# Shaping a nanobody against an SseB N-terminal domain

The target is an SseB protein N-terminal domain-containing protein from Frankiaceae, and the sequence used here may be just one domain of it. The binding site spans several strands, an adjoining helical stretch and nearby loops.

Target sequence: MERELLTPSGQGDRGDADETLRAALVSRDEPAVAAALAGARVFVAIEARLVETDGDTGAEKTSEMVLVTLRVPSGATAIPAFSSVEALARWRRAARPVPVPGRLLGAEAVRAGHRAIVLDIAGPVMATIDGDLLRQLAAA

The binder is a 116-residue nanobody (VHH) that starts without a reliable pose on the target.

Starting sequence: EVQLQASGGGLVQAGGSLRLSCAASRSLSGTFGSGWYRQAPGKQRELVASIFIPAYQYYPDSVKGRFAISRDNAENTVYLQMNSLKPEDTAVYYCNTFTFSGQRFWGQGTQVTVSS

Co-folded model of the target and the binder:
């Protein structure tokens, strides 16, 4: 439990992909990707969002950190995740990478009602972890 | 739904320390992150610390090295340790939590006043 605490100090974290995960992604074998993800550190995307309130006192702006999620037309949601800081930067350079253990991400994605984890949506190799694979990851 | 109660504010001399607490009415084990914000009169509310599970932390330069955020899931509480306080740290401090679904919950503020 204590060994899950990693505190990268922003720009000092190298943010390189877990090597086993990277190899699994290249293989394009989604069961292998899910298995590798359970032992890997990945990143989720956090953005600063200006929340401007415009009621009768509406001059105030606030900035708050929000987790980036995906919504498909059906209303289902997914969480984008990234094998590396570079993979996130390919998609949204302004987003902040936040390191998360893959097994924790799986458990929390299911608890939050997400249908899938979309790994490396901007490439070079994207994988989608859903269905039984997502449940297996959450149980890891 | 989730109620957050911020406490621990007060009057402190410059150079002093203060620890703020943010108690949640429910377990924090299902949340992704928590943050502390502050707002001085006539100014915009600004972020002063964030913590994301399992342990990633972020601080803006104005407080980096002086403030430390921590989270105790057993106590359902998020803390802000503020050291080397300055008069410009005087503000109402607010906490929030947010989930992997993107829901956000805010607490009531607690006043911190730093005198010279």
């Amino acid at each position: 439990m204590e060994r899950e605490l990693l505190t990268p100090s922003g720009q000092g974290d190298r943010g390189d992909a877990d090597e086993t995960l990277r190899a699994a992604l290249v293989s394009r074998d989604e069961p292998a990707v899910a298995a590798a993800l359970a032992g890997a550190r990945v990143f989720v995307a956090i953005e600063a969002r200006l929340v401007e309130t415009d009621g009768d006192t509406g001059a105030e702006k606030t900035s708050e950190m929000v987790l980036v999620t995906l919504r498909v037309p059906s209303g289902a949601t997914a969480i984008p995740a990234f094998s590396s800081v570079e993979a996130l930067a390919r998609w949204r350079r302004a987003a902040r990478p936040v390191p998360v253990p893959g097994r924790l991400l799986g458990a929390e994605a299911v608890r939050a009602g997400h249908r899938a984890i979309v790994l490396d949506i901007a490439g070079p190799v994207m994988a989608t972890i859903d269905g039984d694979l997502l449940r297996q990851l959450a149980a890891a | 739904e989730v109620q957050l109660q911020a406490s621990g504010g007060g009057l402190v001399q410059a150079g002093g320390s203060l620890r703020l607490s943010c108690a949640a009415s429910r377990s924090l084990s299902g949340t992704f992150g928590s943050g502390w914000y502050r707002q001085a009169p006539g100014k915009q509310r600004e972020l002063v610390a964030s913590i994301f599970i399992p342990a990633y932390q972020y601080y803006p330069d104005s407080v980096k090295g002086r403030f430390a955020i921590s989270r105790d899931n057993a106590e359902n509480t998020v803390y802000l340790q503020m050291n080397s306080l300055k008069p410009e740290d005087t503000a109402v401090y607010y906490c929030n939590t947010f989930t992997f679904s993107g829901q956000r919950f805010w607490g009531q503020g607690t006043q911190v006043t730093v005198s010279s």

All structures and binding effects here are computed rather than measured, and may be mistaken. Numbering is sequential along each chain, not an antibody scheme. Every swap is in the nanobody, and each mutant is built from and compared with the parent, the best design so far.

## 1. Y56V

Is Y56V predicted to be harmful or helpful to the complex? Harmful. This CDR2 swap trades a large aromatic ring for a small branched side chain. Neither version settles into a reliable pose, so contacts cannot explain the drop. The starting design remains the parent.

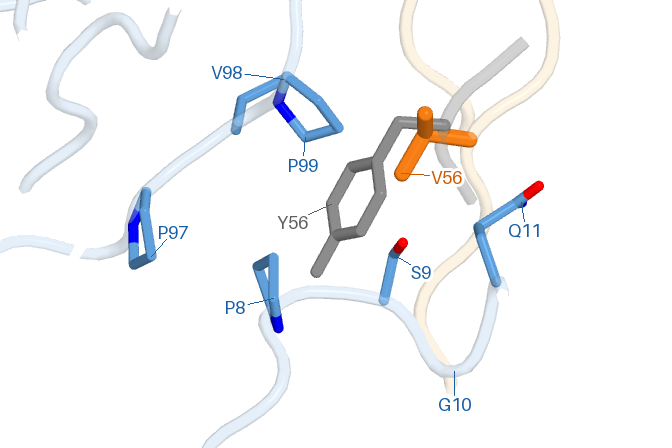
Y56V near target Ser9, Val98 and Pro99, with the old side chain gray, the new one orange and target residues blue. These views use one predicted model apiece and draw its polar contacts as dashes; the text follows the consensus of the predictions, so the two can differ.

## 2. Y56V/G102N

Does Y56V/G102N weaken or strengthen predicted binding? It strengthens it greatly, and a credible pose appears. Val56 packs against target Val98 and Pro99. In CDR3, Asn102 rests on target Leu67 and hydrogen-bonds to its backbone, which glycine has no side chain to do. Only G102N separates this mutant from the first, so the asparagine makes the difference, probably by anchoring the loop. Both swaps carry forward.

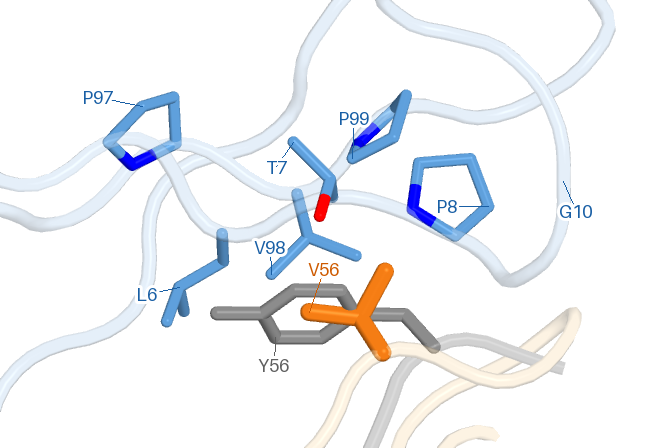
Y56V with target Pro97, Val98 and Pro99.

## 3. F98W/N102V

Would F98W/N102V be expected to help or hurt the interaction? Hurt, badly, leaving no dependable pose. In the parent's CDR3, Phe98 only grazes target Met65 and Leu67. Tryptophan may be too bulky there, while valine cannot form Asn102's side-chain hydrogen bond. Either swap could be responsible.

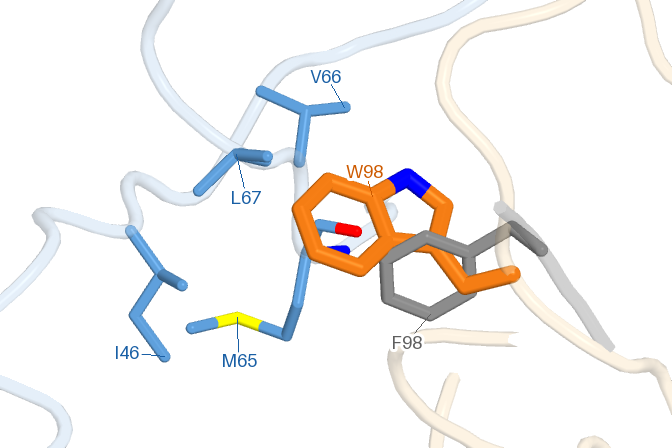
F98W overlaid on the parent's pose, with target Met65, Val66 and Leu67.

## 4. I53F/F100N

Is the I53F/F100N mutant predicted to bind worse than the parent? Yes, far worse, and its placement becomes uncertain. The parent's Ile53, in CDR2, leans on target Leu104. Its Phe100, in CDR3, packs against target Leu67, Leu105 and Glu108, with a backbone hydrogen bond to His114. Small, polar asparagine probably cannot replace that ring, though the bulkier Phe53 may share the blame.

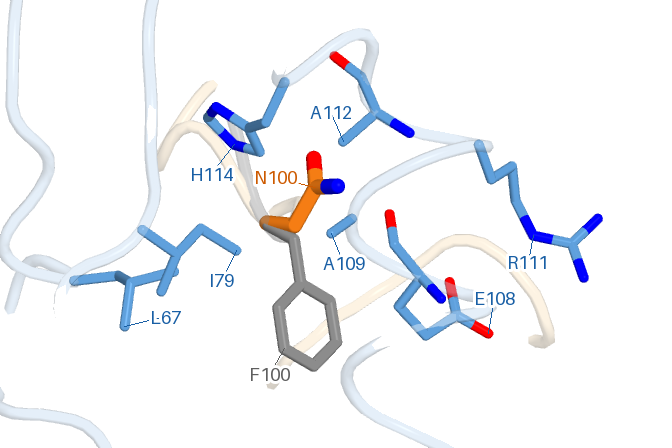
F100N overlaid on the parent's pose, with target Leu67, Glu108 and His114.

## 5. R104P

Does R104P bring about stronger predicted binding? No, it weakens. Arg104 in CDR3 packs against target Glu64, forms a salt bridge with it and hydrogen-bonds to the Met65 backbone. Proline has neither charge nor a hydrogen-bond donor, and keeps no lasting contact. Framework Leu47 also leaves target Met65. The lost polar links are the likely cost.

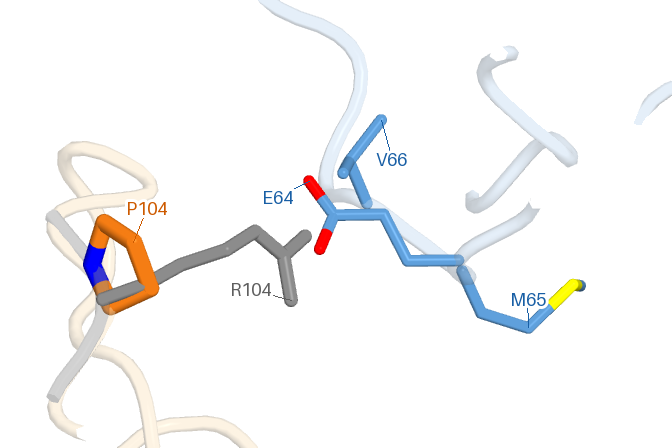
R104P with target Glu64, Met65 and Val66.

## 6. S29T

Is S29T harmful or helpful to the modelled complex? Neither; it is roughly neutral. Ser29 in CDR1 just brushes target Glu108, and threonine makes no consistent contact. The position seems too peripheral for an extra methyl group to matter. The parent keeps its serine.

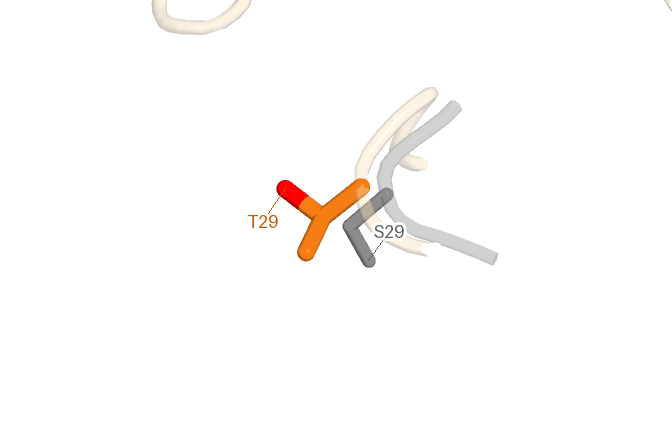
S29T, with no target residue close enough to be drawn.

## 7. N102R

Does N102R weaken or strengthen computed binding? It weakens it sharply, and the pose is no longer trustworthy. Asn102 both touches target Leu67 and bonds to its backbone. Arginine can donate hydrogen bonds too, but its long, charged side chain probably cannot fit so close to the strand.

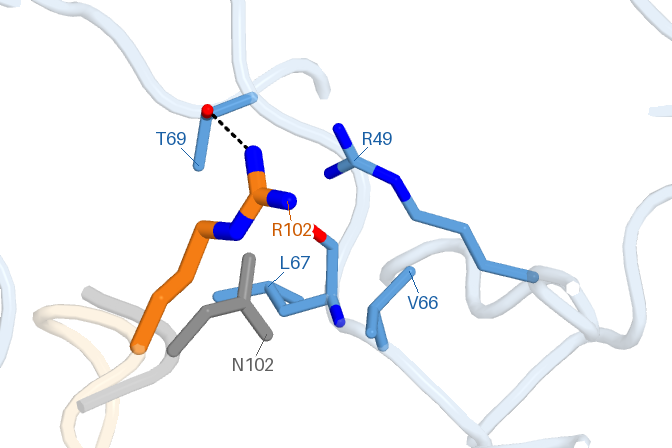
N102R with target Arg49, Val66, Leu67 and Thr69.

## 8. N102Q

Would N102Q help or hurt the predicted interaction? Hurt, severely, again without a reliable pose. Glutamine keeps the amide and adds just one methylene group. This suggests that the bond to the target's Leu67 backbone depends on exact reach as well as polarity.

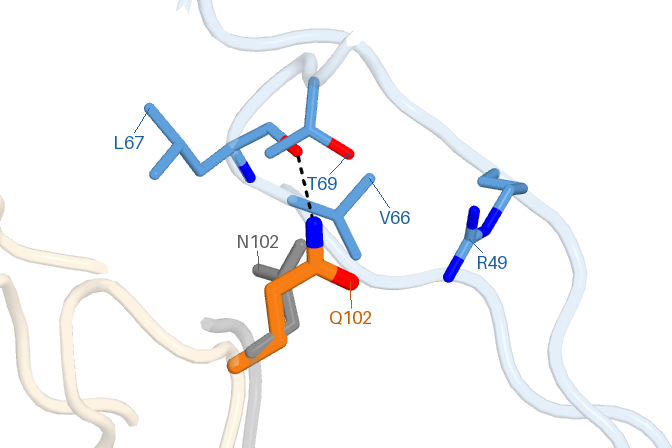
N102Q with target Arg49, Val66, Leu67 and Thr69.

## 9. F32R/F52Y

Is the F32R/F52Y mutant expected to bind worse than the parent? Yes, much worse, with no convincing pose. Phe32 in CDR1 covers target Val44, Ile46, Leu67 and Val98, and Phe52 in CDR2 covers Ile46, Met65 and Val98. The swaps bring a charge and a hydroxyl to this hydrophobic patch. Burying either could be costly, but their effects cannot be separated here.

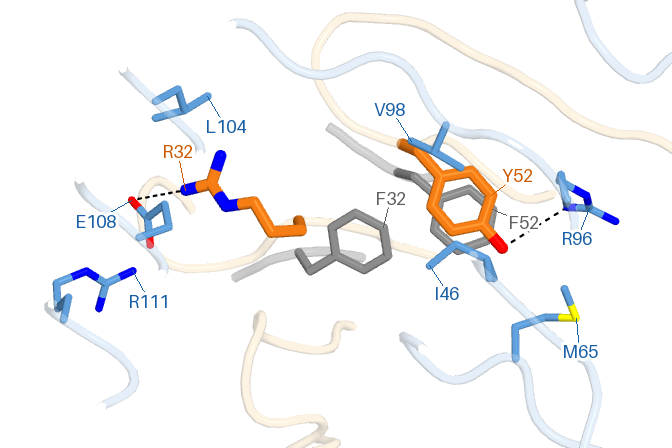
F52Y and F32R with target residues including Ile46, Met65 and Val98.

## 10. F98L

Does F98L bring about stronger binding in the model? Yes, predicted binding improves. Like phenylalanine, Leu98 makes only light contact with target Met65 and Leu67, and it also brushes Val66. The binder's Ile53 shifts from target Leu104 to Val100, while its Leu47 loses Met65. These small changes do not clearly explain the gain, though a smaller hydrophobic side chain may seat more easily. This mutant becomes the parent.

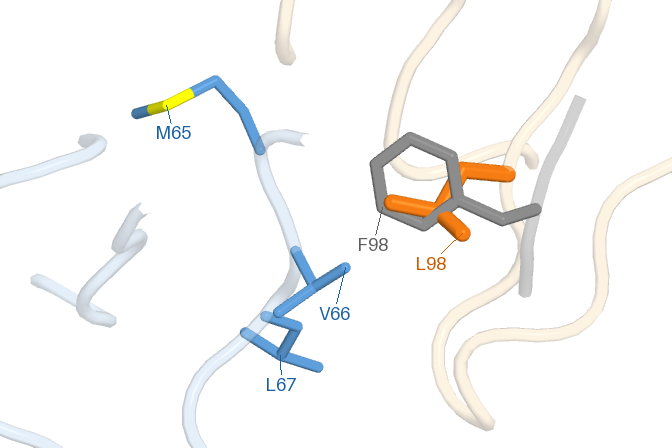
F98L with target Met65, Val66 and Leu67.

## 11. P54G

Is P54G predicted to be harmful or helpful to the complex? Helpful. Pro54 in CDR2 packs against target Pro99, whereas glycine only skims Pro99 and Ser9. Framework Tyr37 also stops packing on target Glu64. The contacts do not account for the improvement; perhaps glycine lets the loop adopt a shape that rigid proline forbids. P54G carries forward.

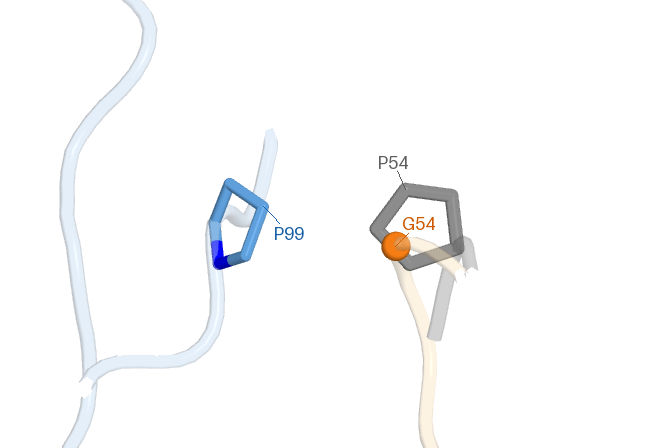
P54G beside target Pro99.

## 12. F52L/S101Y

Does F52L/S101Y weaken or strengthen predicted binding? It weakens it greatly. Leu52 keeps target Ile46 but loses Met65 and Val98. In CDR3, Ser101 lightly touches target Ala112 and His114, while Tyr101 packs against Thr77 and His114. The binder's Ile53 regains target Leu104, but Val56 leaves target Val98 and Gln57 loses its backbone hydrogen bond to target Arg96. A loosened CDR2 plausibly outweighs the new contacts, though neither swap is tested alone.

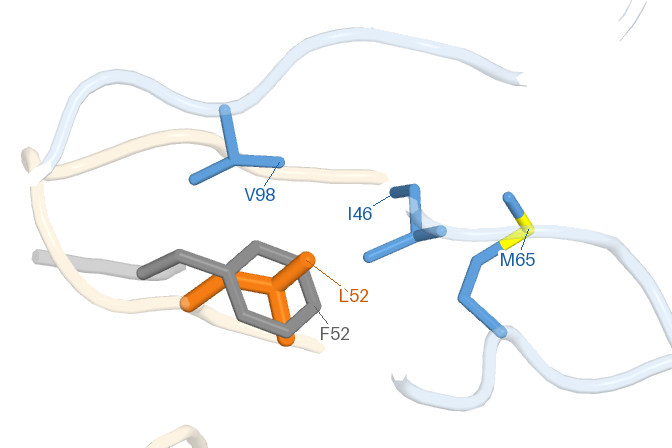
F52L with target Ile46, Met65 and Val98.

## 13. F52K/F100H

Would F52K/F100H be expected to help or hurt the interaction? Hurt, heavily, and no reliable pose remains. Lysine puts a charge where Phe52 meets target Ile46, Met65 and Val98. Histidine offers a smaller, more polar ring where Phe100 meets target Leu67 and Leu105. Either could spoil the hydrophobic packing.

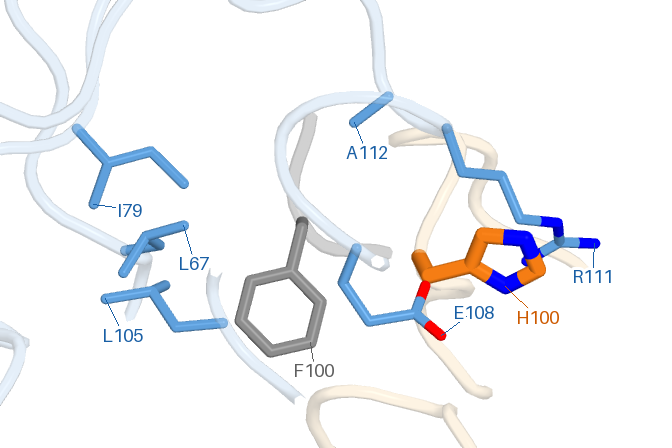
F100H overlaid on the parent's pose, with target Leu67, Leu105 and Glu108.

## 14. V56Y

Is the V56Y mutant, which restores the original tyrosine, predicted to bind worse than the parent? Yes, worse. Val56 packs only on target Val98, while Tyr56 also reaches Ser9, Ile46 and Arg96 and hydrogen-bonds to Arg96. The binder's Ile53 gains packing on target Leu104, and its Tyr37 on Glu64. However, two hydrogen bonds disappear: Tyr37 to target Glu64, and the Gln57 backbone to target Arg96.

The larger ring may gain its contacts by disturbing better ones. Valine stays, even though it fared worse than tyrosine in the starting design, so a swap's value depends on its background.

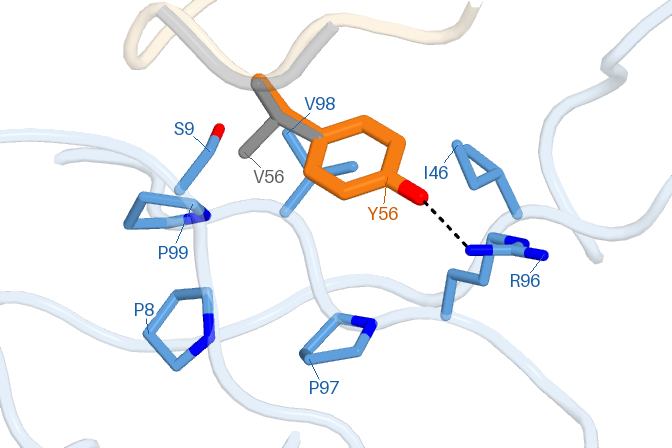
V56Y with target Ser9, Ile46, Arg96 and Val98.

## 15. F32Y

Does F32Y bring about stronger predicted binding? No, it falls steeply, and the pose becomes unreliable. The only addition is a hydroxyl on the ring that packs against target Val44, Ile46, Leu67 and Val98. These hydrophobic side chains probably offer it neither room nor a hydrogen-bond partner.

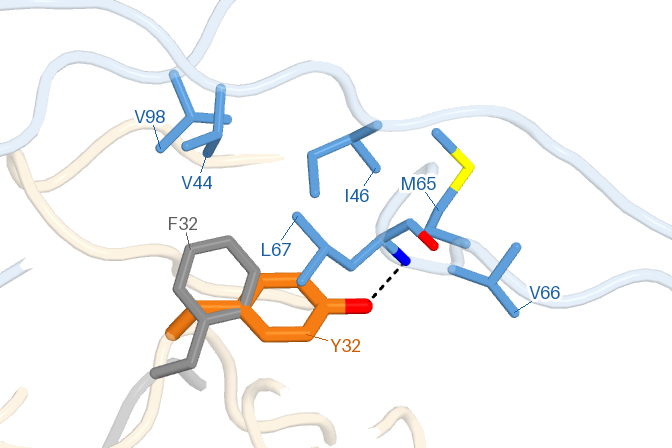
F32Y with target Val44, Ile46, Leu67 and Val98.

## 16. I53R/R104K

Is I53R/R104K harmful or helpful to the modelled complex? Neither; it is about level. Ile53 by now only grazes target Val98, Pro99, Val100 and Leu104, while Arg53 packs on that leucine. Lys104 keeps the salt bridge to target Glu64 but loses the bond to the Met65 backbone. The binder's Leu47 and Phe100 gain packing on target Glu64 and Val100, respectively. Both positions seem tolerant, although opposing effects could be cancelling. The parent is unchanged.

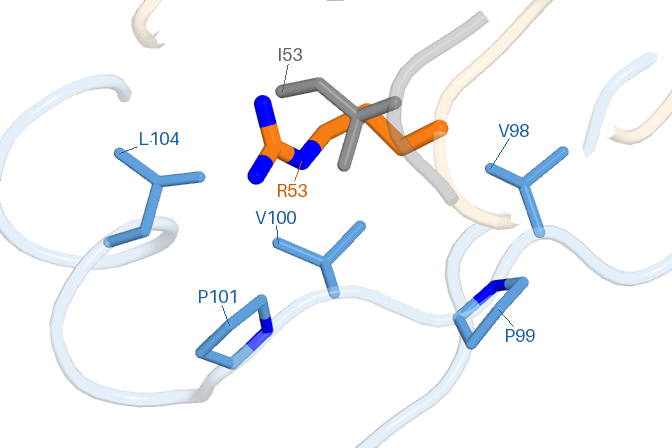
I53R with target Val98, Pro99, Val100 and Leu104.

## 17. F52E/S101F

Does F52E/S101F weaken or strengthen computed binding? It weakens it drastically, leaving no credible pose. Glutamate brings a negative charge to Phe52's hydrophobic seat on target Ile46, Met65 and Val98. Phenylalanine adds bulk where Ser101 only skims target Ala112 and His114. Either or both may be at fault.

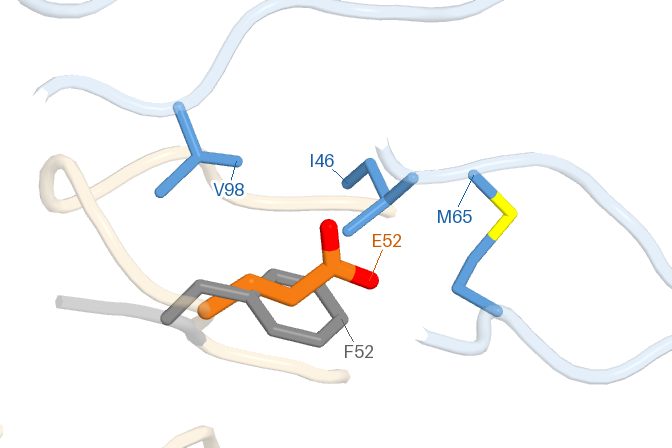
F52E overlaid on the parent's pose, with target Ile46, Met65 and Val98.

## The resulting design

The best design overall is mutant 11, carrying P54G/Y56V/F98L/G102N. It is predicted to bind far better than the starting nanobody, and its interface is modelled with confidence.

Final sequence: EVQLQASGGGLVQAGGSLRLSCAASRSLSGTFGSGWYRQAPGKQRELVASIFIGAVQYYPDSVKGRFAISRDNAENTVYLQMNSLKPEDTAVYYCNTLTFSNQRFWGQGTQVTVSS

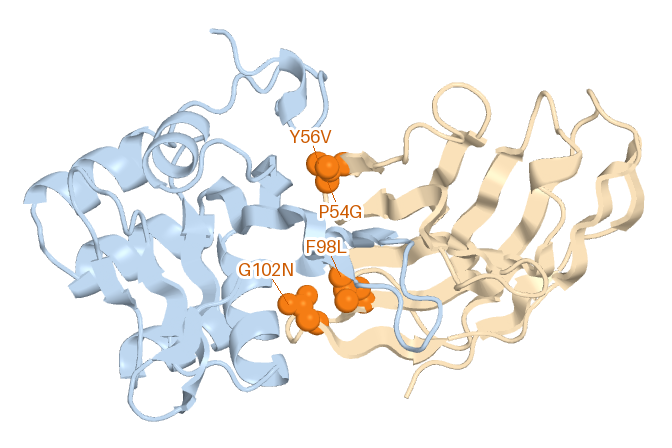
The final complex, with the target pale blue, the binder pale orange and side chains that differ from the start as orange spheres.

## What this target wants from a binder

The predictions favor unsubstituted aromatic rings on the target's hydrophobic surface. The binder's Phe32 and Phe52 together cover target Val44, Ile46, Met65, Leu67 and Val98, while its Phe100 reaches from Leu67 to helical Leu105 and Glu108. Even a hydroxyl is costly at binder position 32. Every mutant altering 52 or 100 fares far worse, though each carries a second swap.

They also favor well-placed polar links: asparagine at binder position 102 for the target's Leu67 backbone, and a positive side chain at 104 for target Glu64. The binder's Tyr37, Gln57 backbone and Phe100 backbone add hydrogen bonds to target Glu64, Arg96 and His114, respectively. Its Gln44 and Tyr58 pack on target Thr53 and Met65.

Around these anchors, the models prefer smaller residues in the binder: Gly54, Val56 and Leu98. Positions 29 and 53 appear more forgiving. The predictions argue against polar groups on the hydrophobic patch, longer side chains at 102, proline at 104, and bulk that adds contacts at the expense of existing hydrogen bonds.